# A minibinder against the beta-barrel domain protein of a TNT 1-94-like Pol polyprotein

An isoleucine stands out from a beta strand of the target, two places before a glycine. Together they offer a hydrophobic knob beside a flat patch, along a backbone that can pair with another strand. The target is the retrovirus-related Pol polyprotein from transposon TNT 1-94-like beta-barrel domain-containing protein, from the PACMAD clade of grasses.

Target sequence: MPLPISYSEPKSSSTSTGASSNSSGNIGRAVWFIATRASNHMTGDLSLISDLVPLSNKVVEEGDGEGMQVCGKGSVNTETVVLPDVWYVPGLAVNLVSVGQLTDDPDLIVGFGGGACRINKASDGSVIGRARLRSDKRYEVDFLKFS

Starting minibinder, 65 residues: FRILRLRRVGKNIHIFTVDIDGEDWKFIRIFRDDSDDEAYGINEEDRRRVLRFFRRFIRRFLRHR

Folding the sequences together gives this model.
């Protein structure tokens, strides 16, 4: 029962509170997780954002009710992840793809099955993204090319 | 494949449960709709139209797996 609104049915990857930072953030690819409870795409890594527009007076809550400041938004354009309207949230230890924000596009369908998450265009079935369920129950994005 | 369930959650969300080769898949689509009662898809003809749409989508999905 994954809902696109930030409701209670998170996959195990409702890790916004239990998120662990990854040492590969020093050199390799940034790691993104599918988040059914996130209202927006988010990253704590400013280096991933282009065309940053400052924001103020927005707070995102982690699962335990603590708030984190949203300081801006912009586009992410990496080799494996292309997303618009991503919030920059300093202090956030993970990068999150919001299912709700993805499905604001009526031509996108998000599917979960077989230990996988697939994001497809409804009109032709083409794959724009894929994620795999990890042993810690978070869905790690293999690639996601929105546009 | 076999569609097991179609649910509406609120007025904007369709969730399809589909059996594909013995595995359950859940597909989520949000429809933003400003229409009143029709947005809730109550009548049988609207339900059939949504099912035809998802059957077509699932066939396309399987080609791209």
């Amino acid at each position: 029962m994954p809902l696109p609104i930030s409701y209670s049915e998170p996959k195990s990857s409702s890790t916004s509170t239990g998120a662990s930072s990854n040492s590969s953030g020093n050199i390799g690819r940034a790691v993104w997780f599918i988040a059914t409870r996130a209202s927006n795409h988010m990253t704590g890594d400013l280096s991933l954002i282009s065309d940053l527009v400052p924001l103020s007076n927005k707070v995102v809550e982690e699962g335990d009710g603590e708030g984190m400041q949203v300081c801006g938004k912009g586009s992410v354009n990496t080799e494996t992840v292309v997303l618009p309207d991503v919030w920059y949230v300093p202090g956030l230890a993970v990068n999150l793809v919001s299912v709700g924000q993805l499905t604001d596009d009526p031509d996108l369908i998000v599917g979960f099955g077989g230990g996988a998450c697939r994001i497809n265009k409804a009109s032709d079935g083409s794959v724009i993204g894929r994620a795999r369920l990890r042993s810690d129950k978070r869905y790690e994005v293999d690639f996601l090319k929105f546009s | 494949f076999r569609i097991l369930r179609l649910r509406r959650v609120g007025k904007n969300i369709h969730i399809f449960t589909v059996d594909i080769d013995g595995e359950d898949w859940k597909f989520i689509r949000i429809f933003r709709d400003d229409s009143d009662d029709e947005a809730y898809g109550i009548n049988e003809e609207d339900r059939r139209r949504v099912l035809r749409f998802f059957r077509r989508f699932i066939r396309r999905f399987l080609r791209h797996r």

The structures and binding effects described here are computed, so they are plausible estimates rather than measurements.

In the starting design, the binder's third strand pairs with the target through backbone hydrogen bonds, from Lys26 to target Phe112 and from Ile28 to target Val110. Binder Phe27 and Arg29 on that strand, with Phe53 and Phe57 on the helix, surround target Ile109. Each variant is made from and compared with the current lead, which at first is this design.

## Val9Ala

Val9Ala is predicted to be strongly deleterious. Val9 lies in a binder loop and has no persistent contact with the target, yet the alanine variant cannot be placed reliably on the site. The contacts do not explain this result.

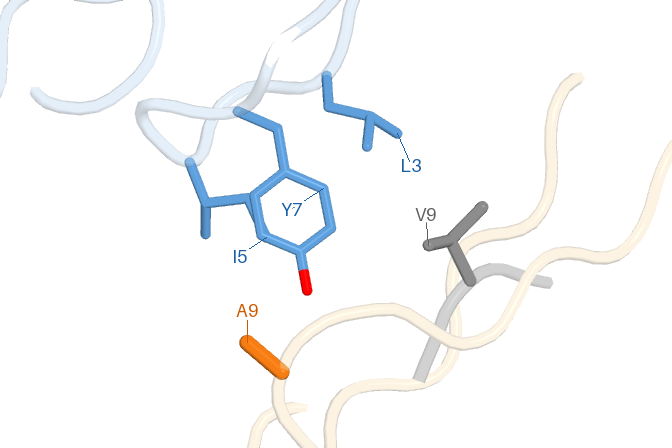
Val9Ala overlaid on the earlier design's pose near target Leu3, Ile5 and Tyr7, with the old side chain gray, the new one orange and target residues blue. Here and below, any dashes link polar atoms that lie close in one sampled model; a bond that most other predictions lack is treated as absent in the text.

## His14Leu, Phe27Tyr and Arg29Lys

Together, His14Leu, Phe27Tyr and Arg29Lys are predicted to be highly deleterious. In the current lead, His14 on the second strand makes no lasting contact, Phe27 covers target Ile109 and Gly111, and Arg29 leans on target Ile109 while hydrogen bonding to the backbone of target Pro106. The variant has no dependable binding geometry. The added hydroxyl or the lost guanidinium group could be responsible, but the mutations cannot be separated.

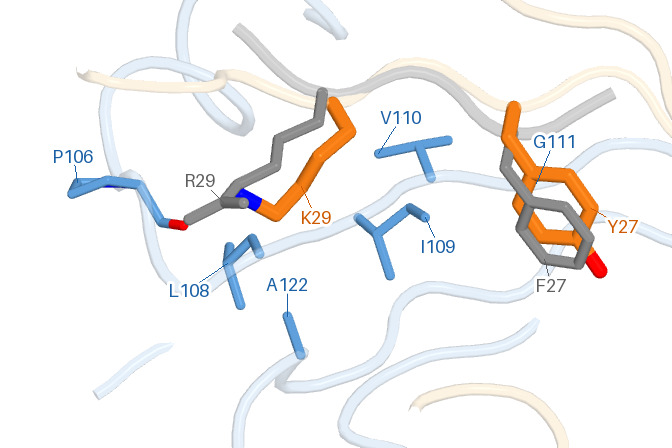
Arg29Lys and Phe27Tyr with target Pro106, Ile109, Gly111 and their neighbors.

## Phe57Glu

The prediction for Phe57Glu is strongly deleterious. From the binder's helix, Phe57 rests against target Ile109, Asn120 and Ala122. Glutamate leaves the complex uncertain, plausibly because it removes the ring and brings a charge to a largely nonpolar patch.

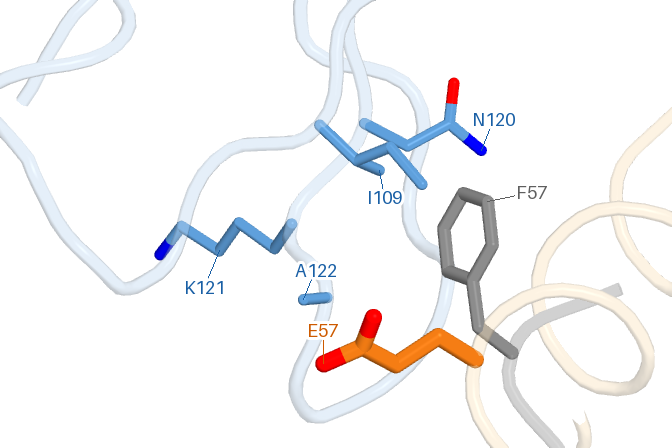
Phe57Glu beside target Ile109, Asn120, Lys121 and Ala122.

## Ile13Leu, Ile30Arg and Phe57Val

Combining Ile13Leu, Ile30Arg and Phe57Val is predicted to be deleterious. Binder position 13 merely trades a glancing contact with target Ile5 for one with target Thr103. Arg30 keeps the isoleucine's contact with Thr103, adds a hydrogen bond to its backbone and forms a salt bridge with target Asp104, while binder Arg32 gains contact with target Pro106.

On the helix, Val57 still meets target Ile109 and Ala122 but no longer reaches Asn120, and binder Phe53 loses target Ala122. The thinner packing may outweigh the polar gains.

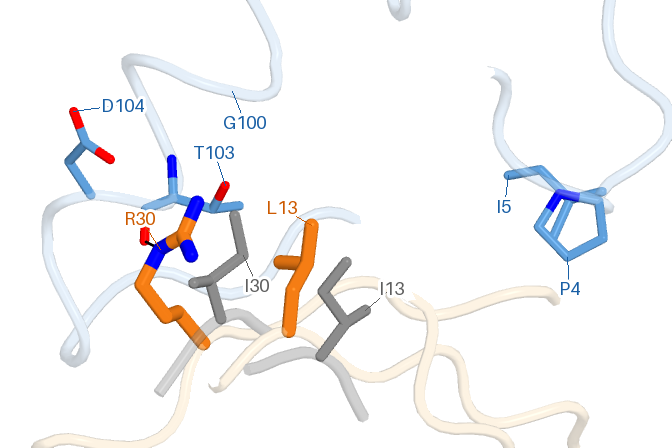
Ile30Arg and Ile13Leu with target residues including Ile5, Thr103 and Asp104.

## Phe57Leu

Phe57Leu is predicted to be severely deleterious. Where the phenyl ring spans target Ile109, Asn120 and Ala122, leucine yields no trustworthy arrangement. Since leucine is also nonpolar, the site seems to need the ring's size or flat shape as well as its hydrophobicity.

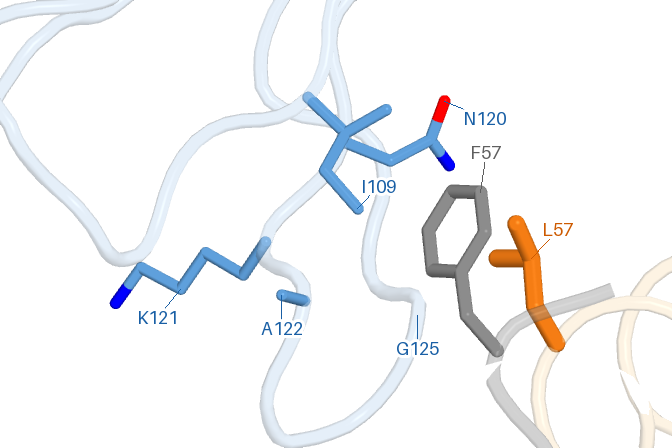
Phe57Leu overlaid on the earlier pose, near target Ile109, Asn120 and Ala122.

## Phe27His

A large deleterious effect is predicted for Phe27His. Binder Phe27 lies against target Ile109 and over Gly111, whose lack of a side chain leaves room for a ring. With histidine, the binder's placement becomes uncertain. The smaller, more polar imidazole is probably a poor cover for this surface.

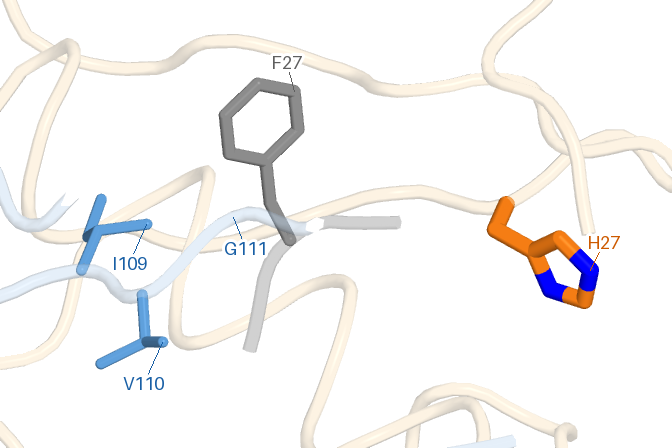
Phe27His overlaid on the earlier pose, with target Ile109, Val110 and Gly111.

## Asp24Ile

Asp24Ile is predicted to be strongly beneficial. Both the old and new residues only graze target Phe112, Gly113 and Gly114, so direct contacts do not account for the gain. Position 24 belongs to the binder's pairing strand, and beta-branched isoleucine favors strand geometry far more than aspartate does, so it may steady that edge. This variant becomes the current lead.

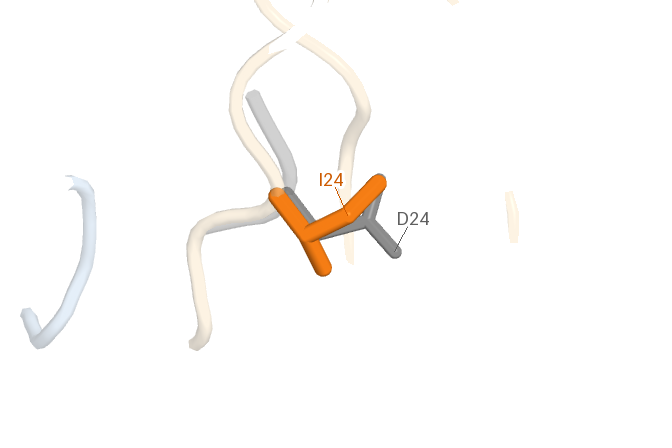
Asp24Ile, with no target residue near enough to be drawn.

## Arg7Val, Trp25Met and Phe27Gln

The variant with Arg7Val, Trp25Met and Phe27Gln is predicted to be highly deleterious. Arg7, on the binder's first strand, only brushes target Pro4. Trp25, however, spreads across target Gly111, Phe112, Gly113 and Arg118, next to binder Phe27. Flexible chains now replace both rings, and no reliable complex emerges. Losing broad cover over the glycines is a likely cause, though no single mutation can be blamed.

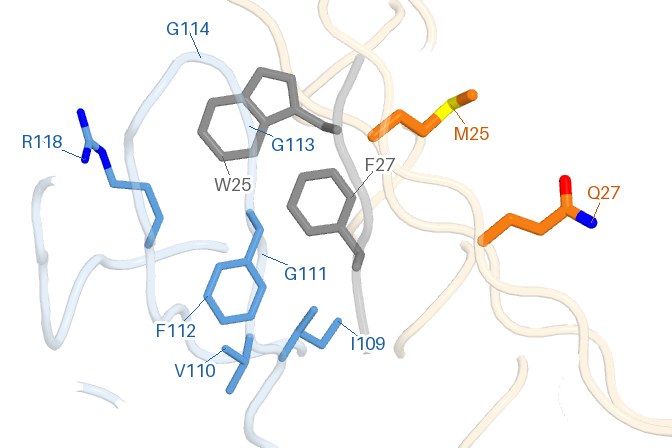
Trp25Met and Phe27Gln overlaid on the earlier pose, with target Ile109 through Gly114 and Arg118.

## Val9Ala, Phe27Tyr and Phe53Val

Val9Ala, Phe27Tyr and Phe53Val are jointly predicted to be strongly deleterious. Binder position 9 has no stable contact either way, and Tyr27 retains target Ile109 and Gly111. Val53 gives up the phenylalanine's contacts with target Ile109 and Ala122, although binder Arg29 now reaches the latter.

Further along the helix, Arg60 loses its hydrogen bond to the backbone of target Ala122, and His64 leaves target Gly125 and Ser126. This pattern suggests a less firmly seated helix.

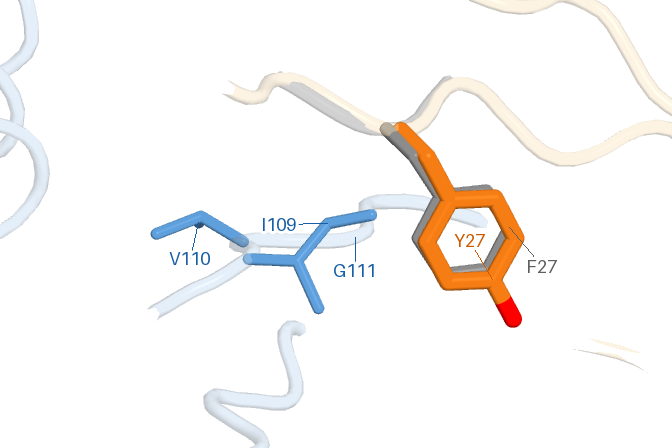
Phe27Tyr against target Ile109, Val110 and Gly111.

## Phe53Tyr

Phe53Tyr is predicted to be deleterious. The binder's phenylalanine sits against target Ile109 and Ala122, whereas tyrosine only skims target Pro106 and Ala122. A hydroxyl needs room and a polar partner, which may draw the ring away from the isoleucine.

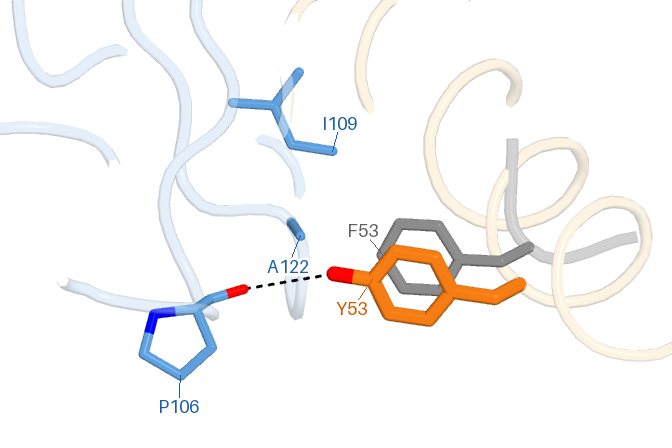
Phe53Tyr near target Pro106, Ile109 and Ala122.

## Phe57His

For Phe57His, the predicted effect is severely deleterious. Histidine keeps contact with target Ile109 but loses Asn120 and Ala122. Taken with glutamate and leucine at this binder position, it suggests that the patch favors a side chain at once large, flat and nonpolar.

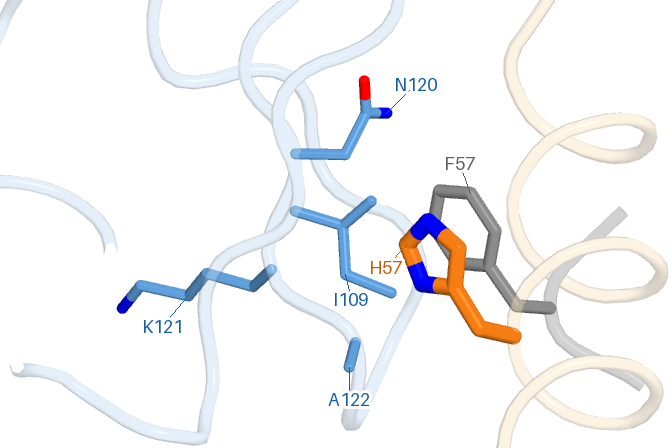
Phe57His with target Ile109, Asn120, Lys121 and Ala122.

## Phe16Val

Phe16Val is predicted to be beneficial. Neither residue at this position in the binder's second strand contacts the target consistently, and the only interface change is that binder Arg60 stops resting on target Ser123. The cause may lie within the binder's own fold, since the contacts offer none. The current lead now carries Phe16Val and Asp24Ile.

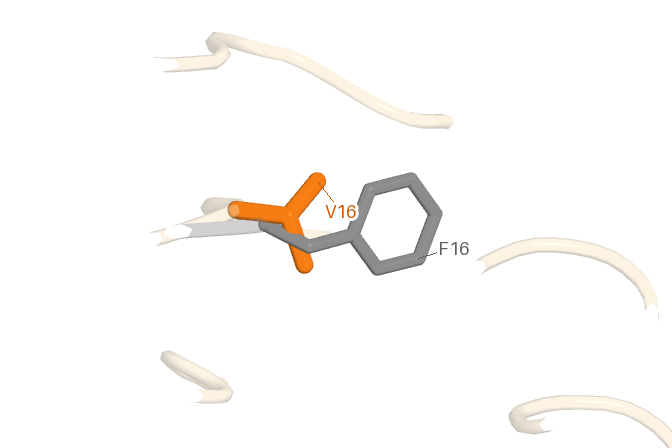
Phe16Val, with no target residue close enough to show.

## Glu23Arg, Arg29Val and Phe61Asn

As a set, Glu23Arg, Arg29Val and Phe61Asn are predicted to be strongly deleterious. In the current lead, Glu23 touches target Gly114, Arg29 engages target Pro106 and Ile109, and Phe61 on the helix lies against target Arg118. A charge reversal and two shorter side chains alter these separate spots at once, leaving the binding mode unresolved and the individual effects unknown.

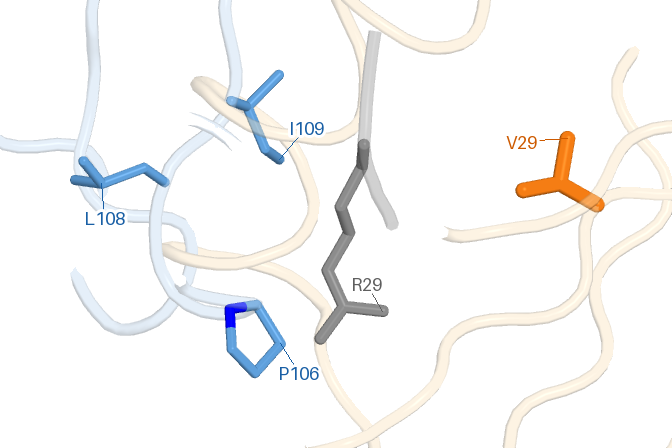
Arg29Val overlaid on the earlier pose, beside target Pro106, Leu108 and Ile109.

## Ala39Asp

Ala39Asp is predicted to be neutral. This binder loop position has no regular contact with the target before or after, and the new charge presumably faces water. The mutation is not carried forward.

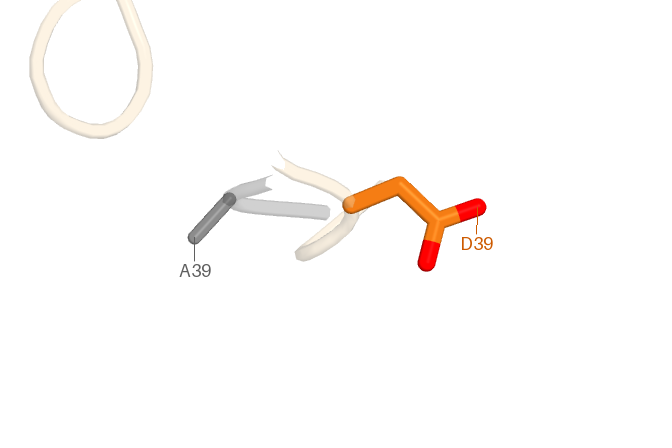
Ala39Asp, with no target residue within drawing range.

## Val9Arg, Phe27Ile and Phe53Tyr

Introducing Val9Arg, Phe27Ile and Phe53Tyr is predicted to be highly deleterious. In the current lead, Val9 now touches target Tyr7, while Phe27 and Phe53 flank target Ile109. The variant finds no well-defined position. Phe53Tyr is unfavorable by itself in an earlier lead, and losing the ring over target Gly111 or placing a charge at binder position 9 may add to the cost.

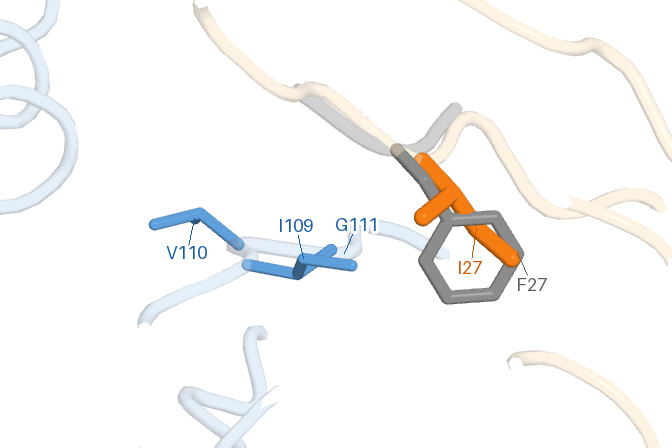
Phe27Ile with target Ile109, Val110 and Gly111.

## Ile15Trp, Lys26Asp and Arg29Val

Ile15Trp, Lys26Asp and Arg29Val give a strongly deleterious prediction. Binder Trp15 meets target Pro4, replacing a faint contact with target Tyr7. Asp26 preserves the backbone pairing with target Phe112 but loses the lysine's contact with target Leu3. Val29 holds target Ile109 but neither touches nor hydrogen bonds to Pro106.

Binder Ile28 also loses target Phe112, and binder Arg32 its bond to the backbone of target Asp104. Aspartate may unsettle the pairing strand, as proposed for position 24, but its effect is not isolated.

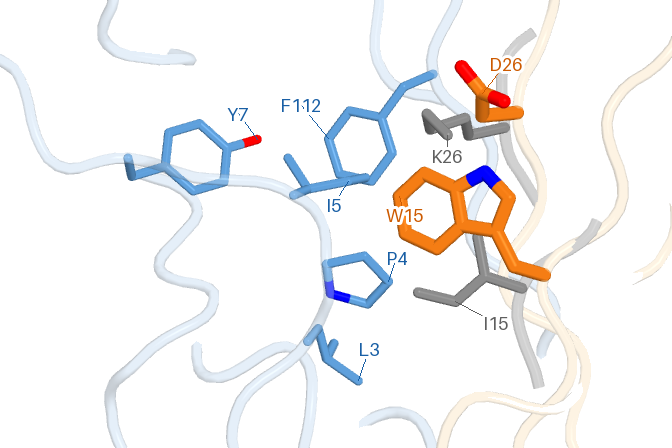
Lys26Asp and Ile15Trp among target Leu3, Pro4, Ile5, Tyr7 and Phe112.

## Arg29Leu, Ile30Asn and Asp33Val

Together, Arg29Leu, Ile30Asn and Asp33Val are predicted to be beneficial. Binder Leu29 keeps a nonpolar contact with target Ile109 while giving up the arginine's interactions with Pro106. Where binder Ile30 simply lies against target Thr103, Asp104 and Pro106, Asn30 hydrogen bonds to the backbones of the first two and still touches the proline. Position 33, in a binder loop, remains without a stable contact.

Elsewhere, binder Ile28 gains target Tyr7 and binder Arg60 regains target Ser123. Binder Arg32 loses its bond to the backbone of target Asp104, and binder Glu38 approaches the like-charged target Glu9. The asparagine's amide may compensate for the lost bonds, but the credit belongs to the group, and all three mutations enter the current lead.

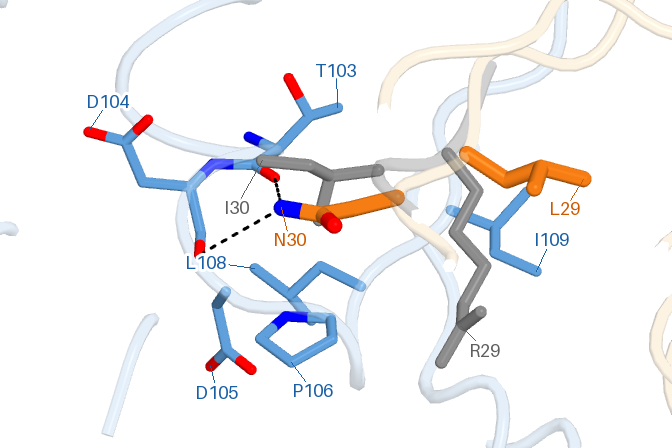
Ile30Asn and Arg29Leu with target Thr103 through Pro106, Leu108 and Ile109.

## Ile13Thr

The predicted effect of Ile13Thr is neutral. Threonine loses the isoleucine's contact with target Tyr7, and binder Asn30 loses its bond to target Asp104 and its contact with Pro106. Binder Glu38 is also no longer close to target Glu9, which might offset those losses. The current lead keeps Ile13.

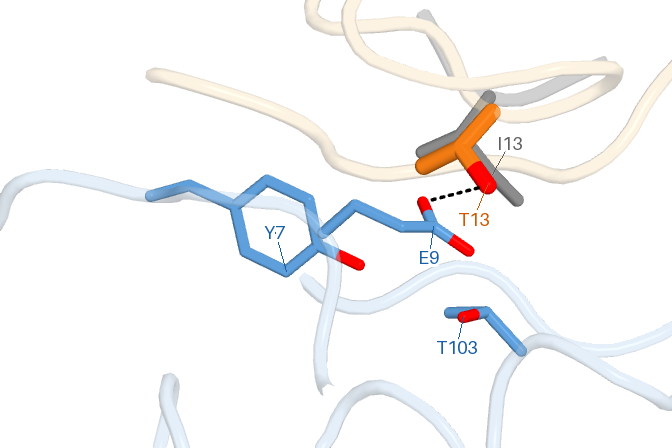
Ile13Thr near target Tyr7, Glu9 and Thr103.

## Glu38Arg

Glu38Arg is predicted to be neutral. It removes the negative charge near target Glu9, but the arginine forms no lasting contact of its own, and binder Ile28 loses target Tyr7. Repulsion between these loops may be weak because water screens it. The mutation is not retained.

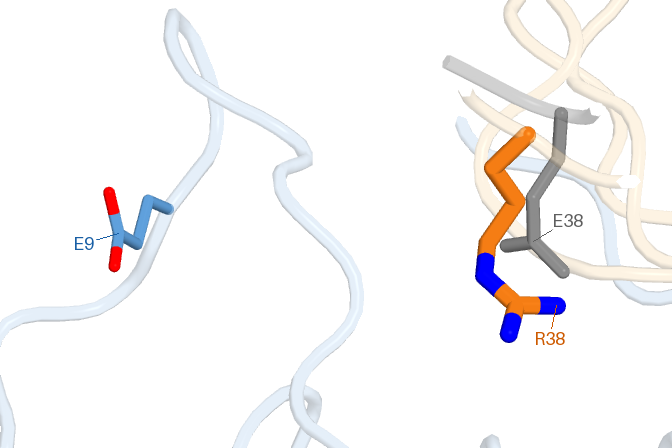
Glu38Arg with target Glu9.

## The resulting design

The best design overall carries Phe16Val, Asp24Ile, Arg29Leu, Ile30Asn and Asp33Val. Relative to the start, this combination is predicted to be strongly beneficial, and its interface is modelled with confidence.

Final sequence: FRILRLRRVGKNIHIVTVDIDGEIWKFILNFRVDSDDEAYGINEEDRRRVLRFFRRFIRRFLRHR

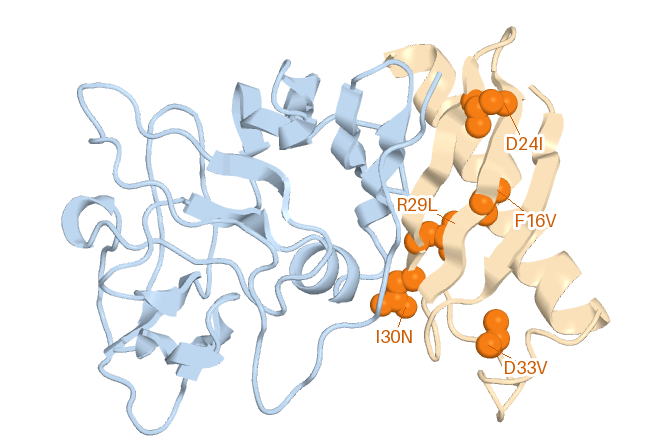
The whole final complex, with the target pale blue, the binder pale orange and side chains that differ from the start as orange spheres.

## What this target wants from a binder

The predictions favor a paired strand supported by aromatic side chains. Binder positions 26 and 28 supply backbone hydrogen bonds to target Phe112 and Val110, and phenylalanines at 27, 53 and 57 enclose target Ile109. Every single mutation tried at those phenylalanines is predicted to be deleterious. Binder Trp25 and Phe61 extend the cover toward target Arg118, though they are changed only alongside other residues.

Around this core, the predictions favor beta-branched, nonpolar residues at binder strand positions 16 and 24, probably for structural reasons. They also favor, as a group, leucine at 29 against target Ile109, asparagine at 30 bonding to the backbone of target Thr103 and Asp104, and valine at 33. The mutations tried alone at binder positions 13, 38 and 39 make little difference.

The changes to avoid are smaller or more polar replacements for the central phenylalanines, aspartate at position 24 and perhaps elsewhere in the pairing strand, and alanine in place of binder Val9, which is predicted to matter more than its contacts suggest.